# Minibinder design against a Pseudomonas IscU-like protein

Target sequence: MLSELYSSKIREFAERSLPTPQCEPTAETSLENIFCGDRVTIRVSLRDGVYRDLNGSVDGCLLCRAAMAWLLKNGEGLAPEAAMRLLADVSAFLEGGLAAVDMPWHELEMFSPLIAHRSRRKCVLLPFKALAQVGQARQS

Starting minibinder: MSERLRRQLSDVMRYANRNLPDEFMEQLDLLFDIMDNLDLDEEELLEMLREARRAFEEEEGDGEEAIRRLDRIIEENA

Folding the sequences together gives this model.
Amino acid sequence: MLSELYSSKIREFAERSLPTPQCEPTAETSLENIFCGDRVTIRVSLRDGVYRDLNGSVDGCLLCRAAMAWLLKNGEGLAPEAAMRLLADVSAFLEGGLAAVDMPWHELEMFSPLIAHRSRRKCVLLPFKALAQVGQARQS
Amino acid sequence: MSERLRRQLSDVMRYANRNLPDEFMEQLDLLFDIMDNLDLDEEELLEMLREARRAFEEEEGDGEEAIRRLDRIIEENA
Repeated sequence: MLSELYSSKIREFAERSLPTPQCEPTAETSLENIFCGDRVTIRVSLRDGVYRDLNGSVDGCLLCRAAMAWLLKNGEGLAPEAAMRLLADVSAFLEGGLAAVDMPWHELEMFSPLIAHRSRRKCVLLPFKALAQVGQARQS
Repeated sequence: MSERLRRQLSDVMRYANRNLPDEFMEQLDLLFDIMDNLDLDEEELLEMLREARRAFEEEEGDGEEAIRRLDRIIEENA
């Protein structure tokens, strides 16, 4: 019953090693979900208007870890405004306002069971909020 | 009850999330379910708390502190 939230795809992402830093970052952000204590840190080098050397750490639930792993794999090369759009799209998807077929990142469909689980949406959204926020730090 | 219960649940969820391995993820989900349903009546919320407590007890491992915290919550809200 509850195990349906933890598909093999979510578990696969949650088990991935996160990228390690290659150089000193130009921006860093840490965010925490105050209700459950999930914590993420995202570090990045903003170069030529896009995220480079994207890395970070997560101390959190399996869903937060899966979202973080997906994001650090797929966020490399995004511009900050694209990260803000990604956050908006994922937020709308989890709220039921964006259909799965209209979701630009089809792997994120793995989180569709969370549409019915409002508090757990925050676990998935936390890394996306951090990615959007890190692009606003220092240079904005 | 709901505001007090929300804070007490948050404390247990933070503890479990930071200290327990993934084998306890379904138990953590039960706590999230309670958090999503705080508008239910007191008897139903206590039933959910007791279910979560049993689920922590049934899982092998280091769940004893979570159980103690849940027992305290149940006792204080019963």

All structures here were computed, and each edit's effect came from comparing predicted interfaces rather than from measurement.

## 1. M35E

Binder M35, in helix 2, only grazed target S119. Replacing it with glutamate was predicted to stabilize the complex, and the candidate became the working design.

E35 packed against target F35 and formed a salt bridge with target K122. Binder L9 and M13 also reached F35, although binder D36 lost its hydrogen bonds to target S119. The new charge pair probably accounted for the gain.

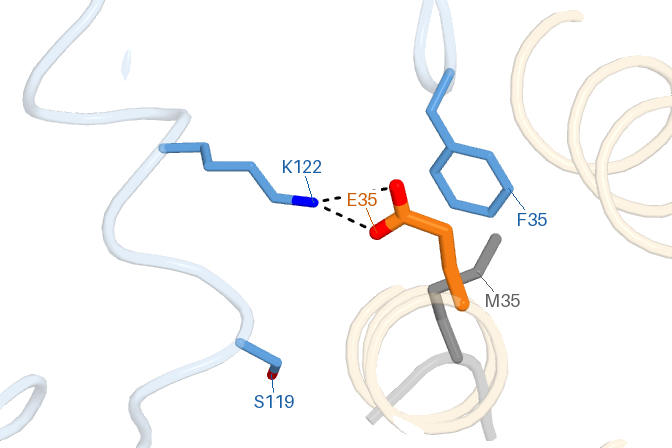
M35E beside target F35, S119 and K122, with the old side chain gray, the new one orange and target residues blue. Here and below, any dashes link polar atoms that lie close in one sampled model; a bond that most other predictions lack is treated as absent in the text.

## 2. D29N

Binder D29, in helix 2, hydrogen-bonded to target Y6 and lay against target R120 in a salt bridge. With asparagine there, predicted affinity fell sharply.

The candidate could not be placed reliably on the target. Asparagine has aspartate's shape without its charge, so this version of the interface may have depended on the salt bridge.

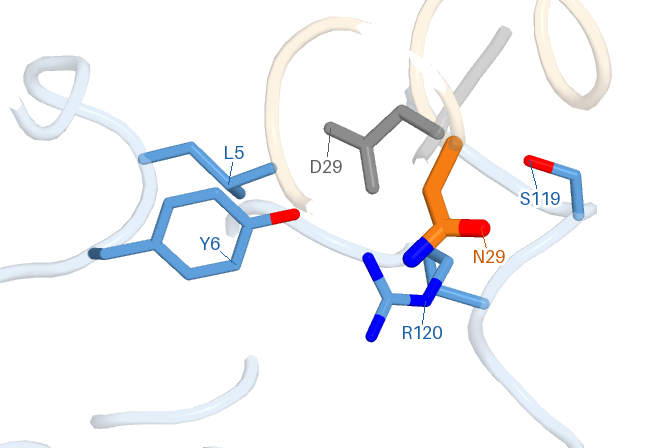
D29N overlaid on the earlier pose, near target Y6, S119 and R120.

## 3. L31S

Binder L31, in helix 2, made only glancing contact with target F35. The serine candidate was expected to be a much weaker binder.

No dependable binding mode emerged, which so small a contact does not explain. Serine is polar and a poorer helix former than leucine, and may have undermined the binder's own packing.

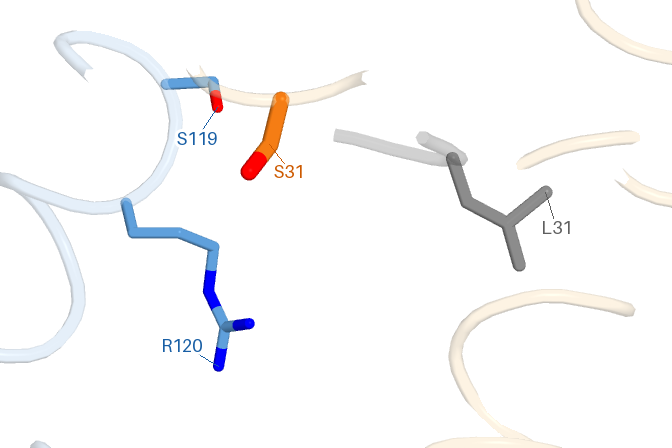
L31S overlaid on the earlier pose, near target S119 and R120.

## 4. L9I

Binder L9, in helix 1, rested against target F35. Switching to isoleucine was predicted to diminish binding.

I9 still touched F35, and binder R6 and L38 joined it, while binder F32 lost that contact. Binder S10 lost a hydrogen bond to the target I34 backbone, and binder M25 left target C61. These exchanges give no clear cause, though isoleucine's branch near the backbone may have suited the helix less well.

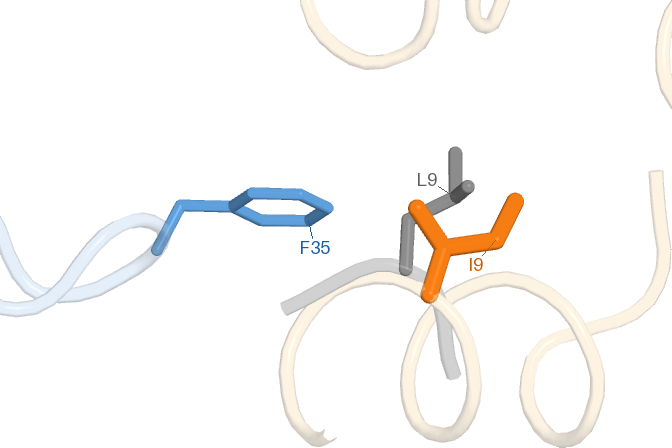
L9I next to target F35.

## 5. N17D

Binder N17, in helix 1, hydrogen-bonded to target D38 and the backbone of target C36. Predicted binding was far weaker with aspartate.

The model found no convincing complex. Aspartate cannot normally donate hydrogen bonds, and its negative charge next to D38 was probably repulsive.

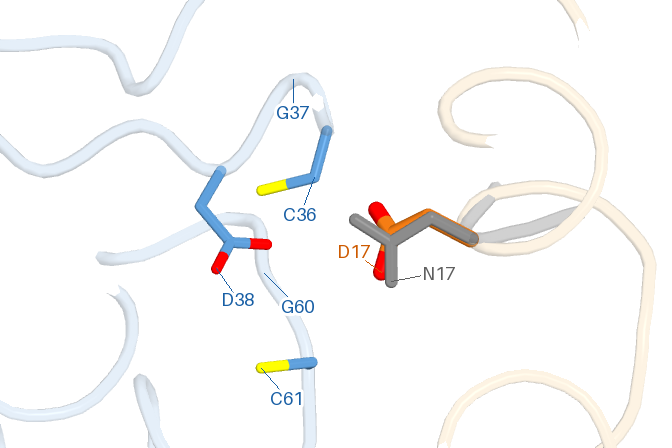
N17D overlaid on the earlier pose, near target C36, D38, G60 and C61.

## 6. R14L

Binder R14, in helix 1, formed a salt bridge with target E32, hydrogen-bonded to the target I34 backbone and lay across target C36 and G37. Leucine was predicted to destabilize the complex severely.

L14 merely brushed C36 and G37. Binder R18 gained a salt bridge with target D59, apparently too little to compensate. Leucine likely lacked both the reach and the charged, hydrogen-bonding tip that this site used.

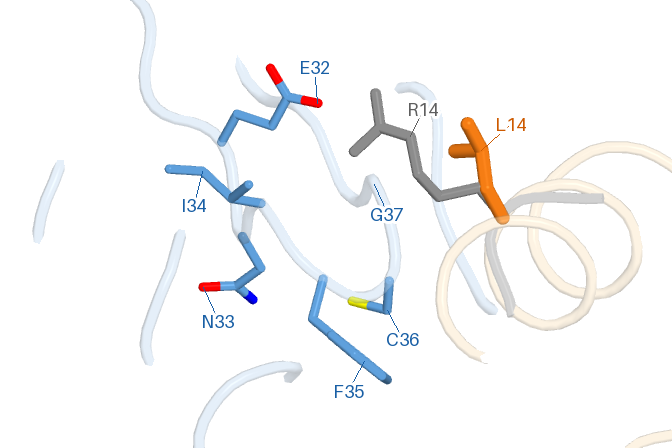
R14L beside target E32, I34, C36 and G37.

## 7. D29F+D33N+E35K

All three edits lay in helix 2. Binder D29 engaged target Y6 and R120, D33 hydrogen-bonded to target S119, and E35 contacted target F35 and K122. Predicted affinity dropped steeply.

The binder's placement became uncertain. Two salt bridges were removed and a lysine was set facing K122, all plausibly harmful, but the edits' effects could not be separated.

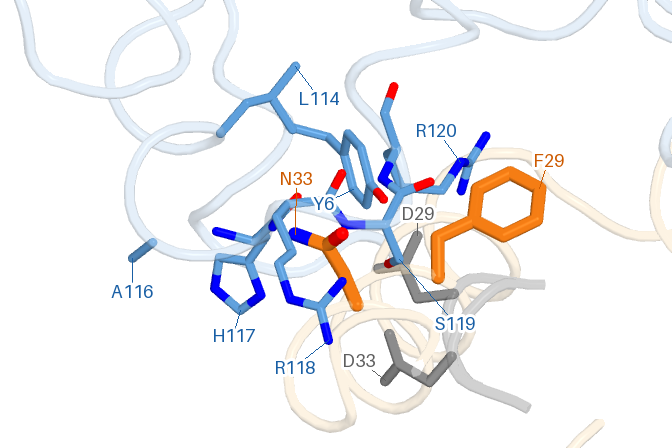
D29F+D33N overlaid on the earlier pose, near target Y6, R118, S119 and R120.

## 8. N17I+D29N+N77H

Binder N17 hydrogen-bonded to target C36 and D38, D29 engaged target Y6 and R120, and N77, in helix 4, had no consistent target contact. The candidate was expected to be a stronger binder and became the working design.

I17 packed against target C36 and G60. N29 lay against Y6 and hydrogen-bonded to R120, while H77 stayed out of the interface. Binder D36 regained a hydrogen bond to the target S119 backbone. Since D29N alone had fared badly, nonpolar packing by I17 may have made the lost salt bridge affordable, though this candidate did not isolate it.

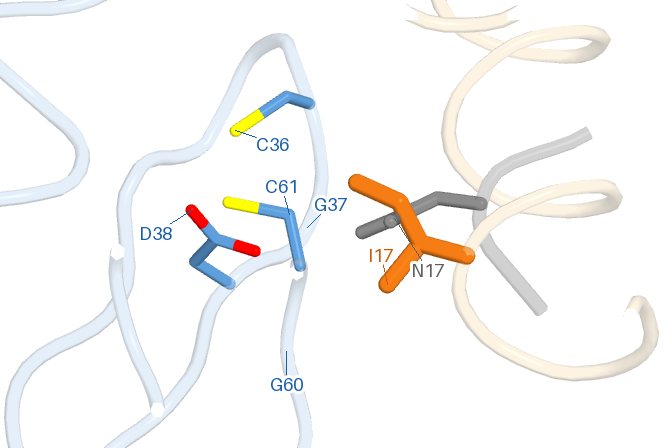
N17I beside target C36, D38, G60 and C61.

## 9. M25E

Binder M25, in helix 2, packed against target L2, Y6 and L62, and its backbone hydrogen-bonded to Y6. Glutamate was predicted to diminish binding greatly.

No reliable pose remained. Flexible, nonpolar methionine suits a patch of leucines and tyrosine, where a carboxylate would probably lose water without finding a partner.

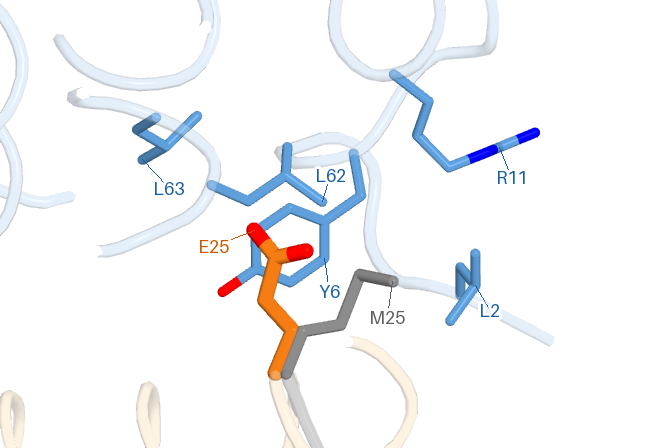
M25E overlaid on the earlier pose, near target L2, Y6 and L62.

## 10. R18I+E35K+D36G

Binder R18, in helix 1, bonded to target D59 and the target G37 backbone. In helix 2, E35 contacted target F35 and K122, and D36 hydrogen-bonded to target S119. Together the edits made predicted binding much weaker.

The complex could not be modelled with confidence. Polar anchors were removed from both helices, and glycine may also have loosened helix 2, so no single edit could be blamed.

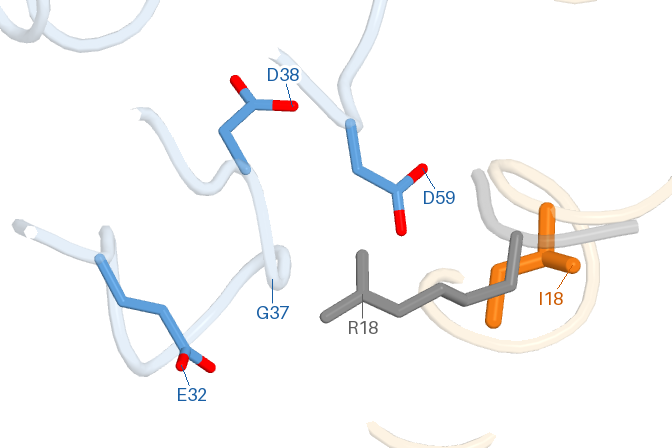
R18I overlaid on the earlier pose, near target E32, G37 and D59.

## 11. E35S

Binder E35 packed against target F35 and paired with target K122. Shortening it to serine was predicted to destabilize the complex greatly.

The prediction gave no trustworthy binding mode. Serine is neutral and probably too short for either contact. Alongside the earlier gain over methionine, this suggested a preference for a long, acidic side chain.

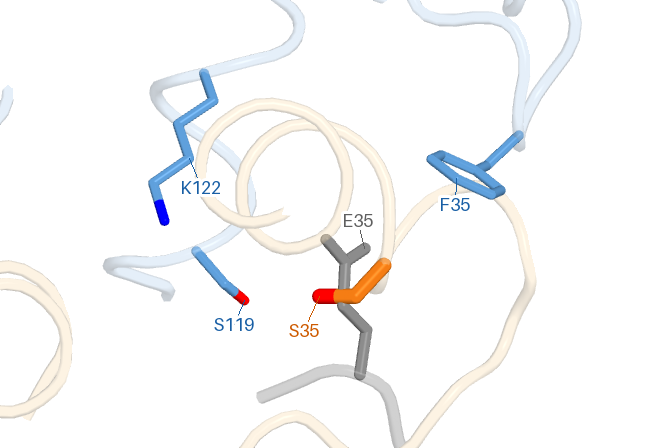
E35S near target F35, S119 and K122.

## 12. D22E+E26P+D33T

Binder D22, in the loop before helix 2, touched target L62 and formed a salt bridge with target R65. E26 lay against target L2, S3 and Y6 and hydrogen-bonded to the S3 backbone, while D33 only skimmed target S119. This candidate was expected to be a far weaker binder.

It had no well-defined position on the target. Proline could have distorted helix 2 while removing E26's hydrogen bond, but the other edits may have contributed.

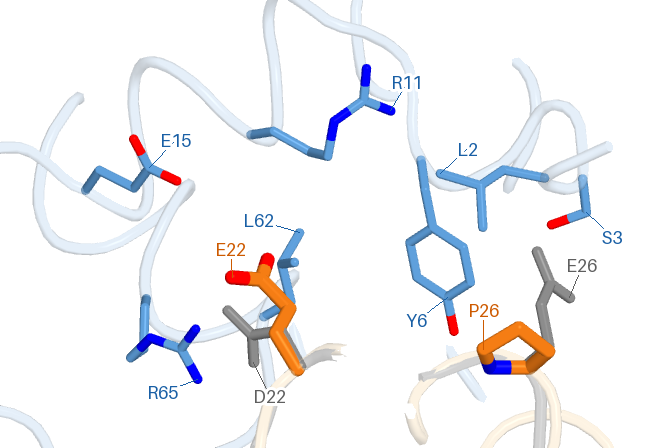
D22E+E26P overlaid on the earlier pose, near target L2, S3, Y6, L62 and R65.

## 13. E42P

Binder E42, in helix 3, had no lasting contact with the target. With proline there, predicted affinity rose, and the edit was carried into the working design.

P42 also stayed clear of the target. Binder R6 replaced binder L38 against target F35, which hardly explains the gain. Proline is often well tolerated at the start of a helix and may have stiffened this part of the binder.

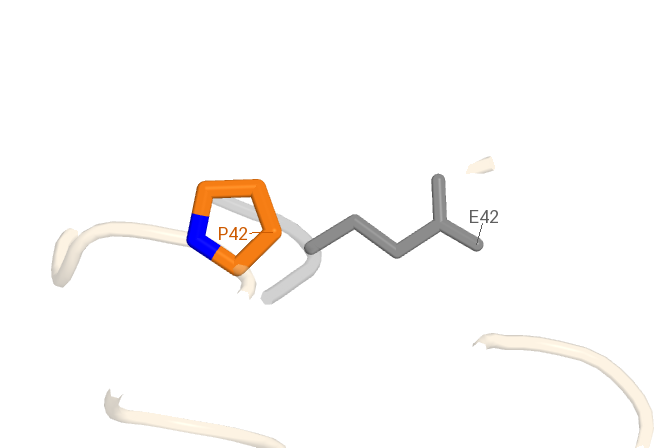
E42P, with no target residue close enough to be drawn.

## 14. R6K+R18E+E35K

Binder R6, in helix 1, touched target F35. R18 formed salt bridges with target E32 and D59, despite the nearby positive charge of target R39, and E35 paired with target K122. The combination was predicted to diminish binding drastically.

No credible complex was obtained. The two charge reversals would each turn attraction into repulsion, making them likelier causes than the conservative R6K, although none was tested alone.

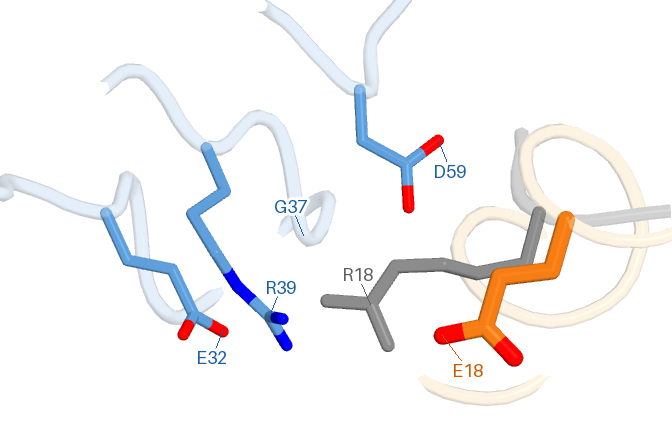
R18E overlaid on the earlier pose, near target E32, R39 and D59.

## 15. R6N+L9F+E26D

Binder R6 and L9 both leaned on target F35, and E26 contacted target L2, S3 and Y6. Predicted binding became far weaker.

The binder found no reliable placement. Phenylalanine might have crowded F35, while the shorter asparagine and aspartate might have fallen short of their partners. Their individual shares remained unknown.

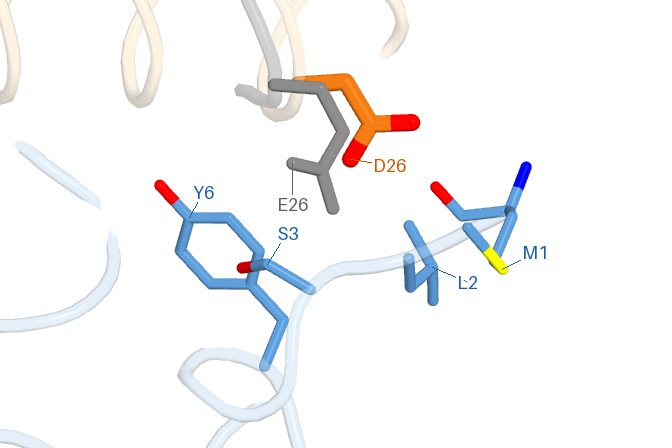
E26D overlaid on the earlier pose, near target L2, S3 and Y6.

## 16. L9M+R18K+E26M

Binder L9 packed against target F35, R18 engaged target E32, G37 and D59, and E26 hydrogen-bonded to the target S3 backbone. Predicted affinity fell a long way.

The pose was too uncertain to read contacts from. Lysine keeps the charge but offers fewer hydrogen bonds than arginine, and methionine is a poor substitute for glutamate as an acceptor. Either change, or altered packing at position 9, could have mattered.

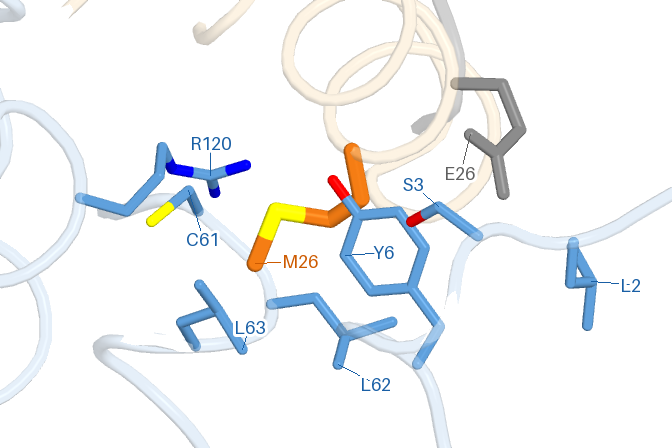
E26M overlaid on the earlier pose, near target L2, S3 and Y6.

## 17. L28K

Binder L28, in helix 2, made no persistent contact with the target. Lysine was predicted to destabilize the complex substantially.

K28 made none either, but its neighbors shifted. Binder E26 stopped packing against target S3 and Y6, binder M25 lost its backbone hydrogen bond to Y6, and binder R6 came near the like charge of target K122. The new charge may have disturbed the nonpolar packing that positioned helix 2.

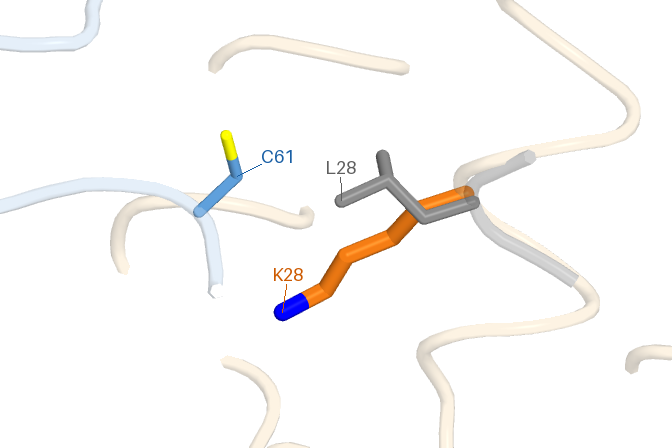
L28K near target C61.

## 18. I17N

Binder I17 packed against target C36, G60 and C61. Restoring the original asparagine gave a candidate expected to be a much weaker binder.

No dependable pose was found, as in candidate 2, which also combined N17 with N29. This reversal isolated position 17 and supported the inference that isoleucine's packing was needed once D29 was gone.

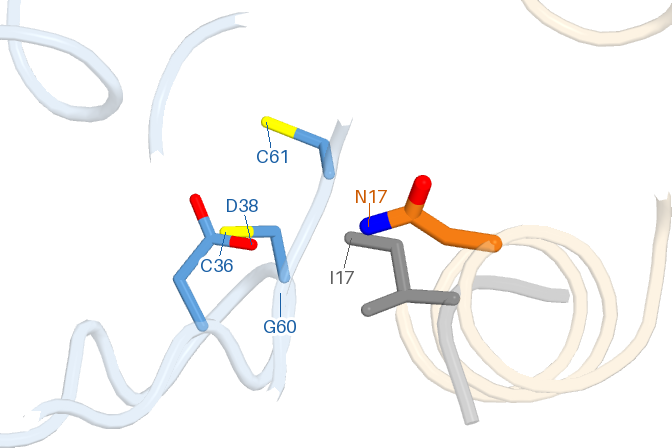
I17N overlaid on the earlier pose, near target C36, D38, G60 and C61.

## 19. I17Y

Binder I17, resting on target C36, G60 and C61, was enlarged to tyrosine. Predicted binding was again far weaker.

The model could not seat the binder confidently. The ring was probably too bulky for a site so close to the target backbone. Taken with the aspartate and asparagine results, this pointed to a compact, nonpolar side chain.

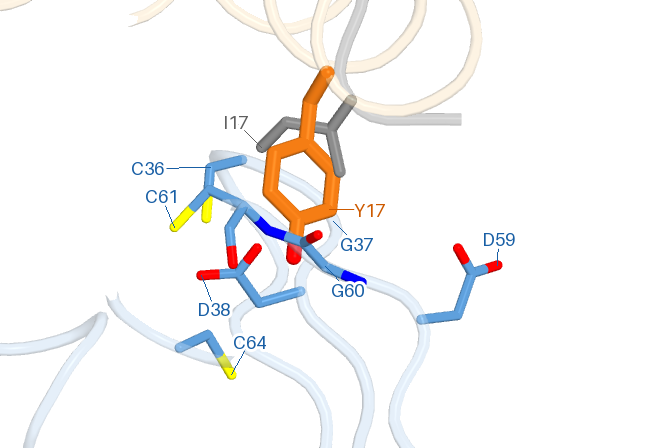
I17Y overlaid on the earlier pose, near target C36, D38, G60 and C61.

## Final design

Candidate 13 was the best overall, carrying N17I+D29N+M35E+E42P+N77H. Its interface was modelled with confidence, and it was expected to be a much stronger binder than the starting design.

Final sequence: MSERLRRQLSDVMRYAIRNLPDEFMEQLNLLFDIEDNLDLDPEELLEMLREARRAFEEEEGDGEEAIRRLDRIIEEHA

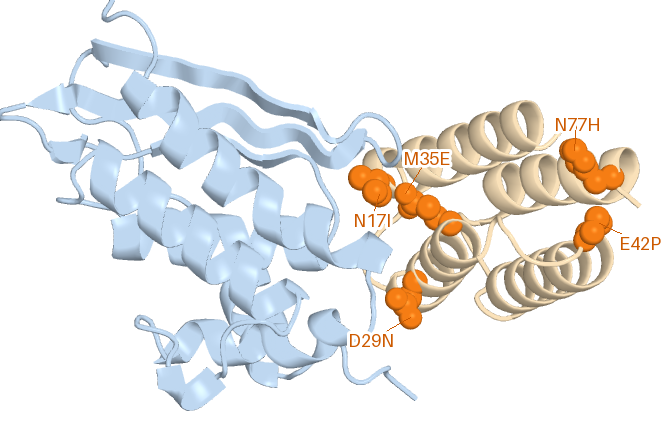
The final complex, with the target pale blue, the binder pale orange and side chains that differ from the start as orange spheres.

## What the target wants from a binder

The predictions favor nonpolar packing around the target's F35 and C36 loop, flanked by matched charges. In binder helix 1, that means leucine at 9 against target F35, a compact hydrophobic residue such as isoleucine at 17, and arginine at 14 toward target E32. Binder R18 also paired with target E32 and D59, though it was only edited in combinations.

In helix 2, they favor methionine at 25 against target L2 and Y6, and glutamate at 35 toward target K122. Position 29 needs a partner for target R120, with asparagine favored only in designs that also had I17. Binder S10, M13, D22, E26, F32 and D36 made further contacts, but none was tested alone.

Away from direct contact, the predictions favor keeping binder L28 and L31 and placing proline at 42. They argue against polar replacements for those leucines, an acid at 17 or 25, a bulky ring at 17, and a short neutral side chain at 35. Every combination with lysine at 35 also fared badly, consistent with repulsion from target K122.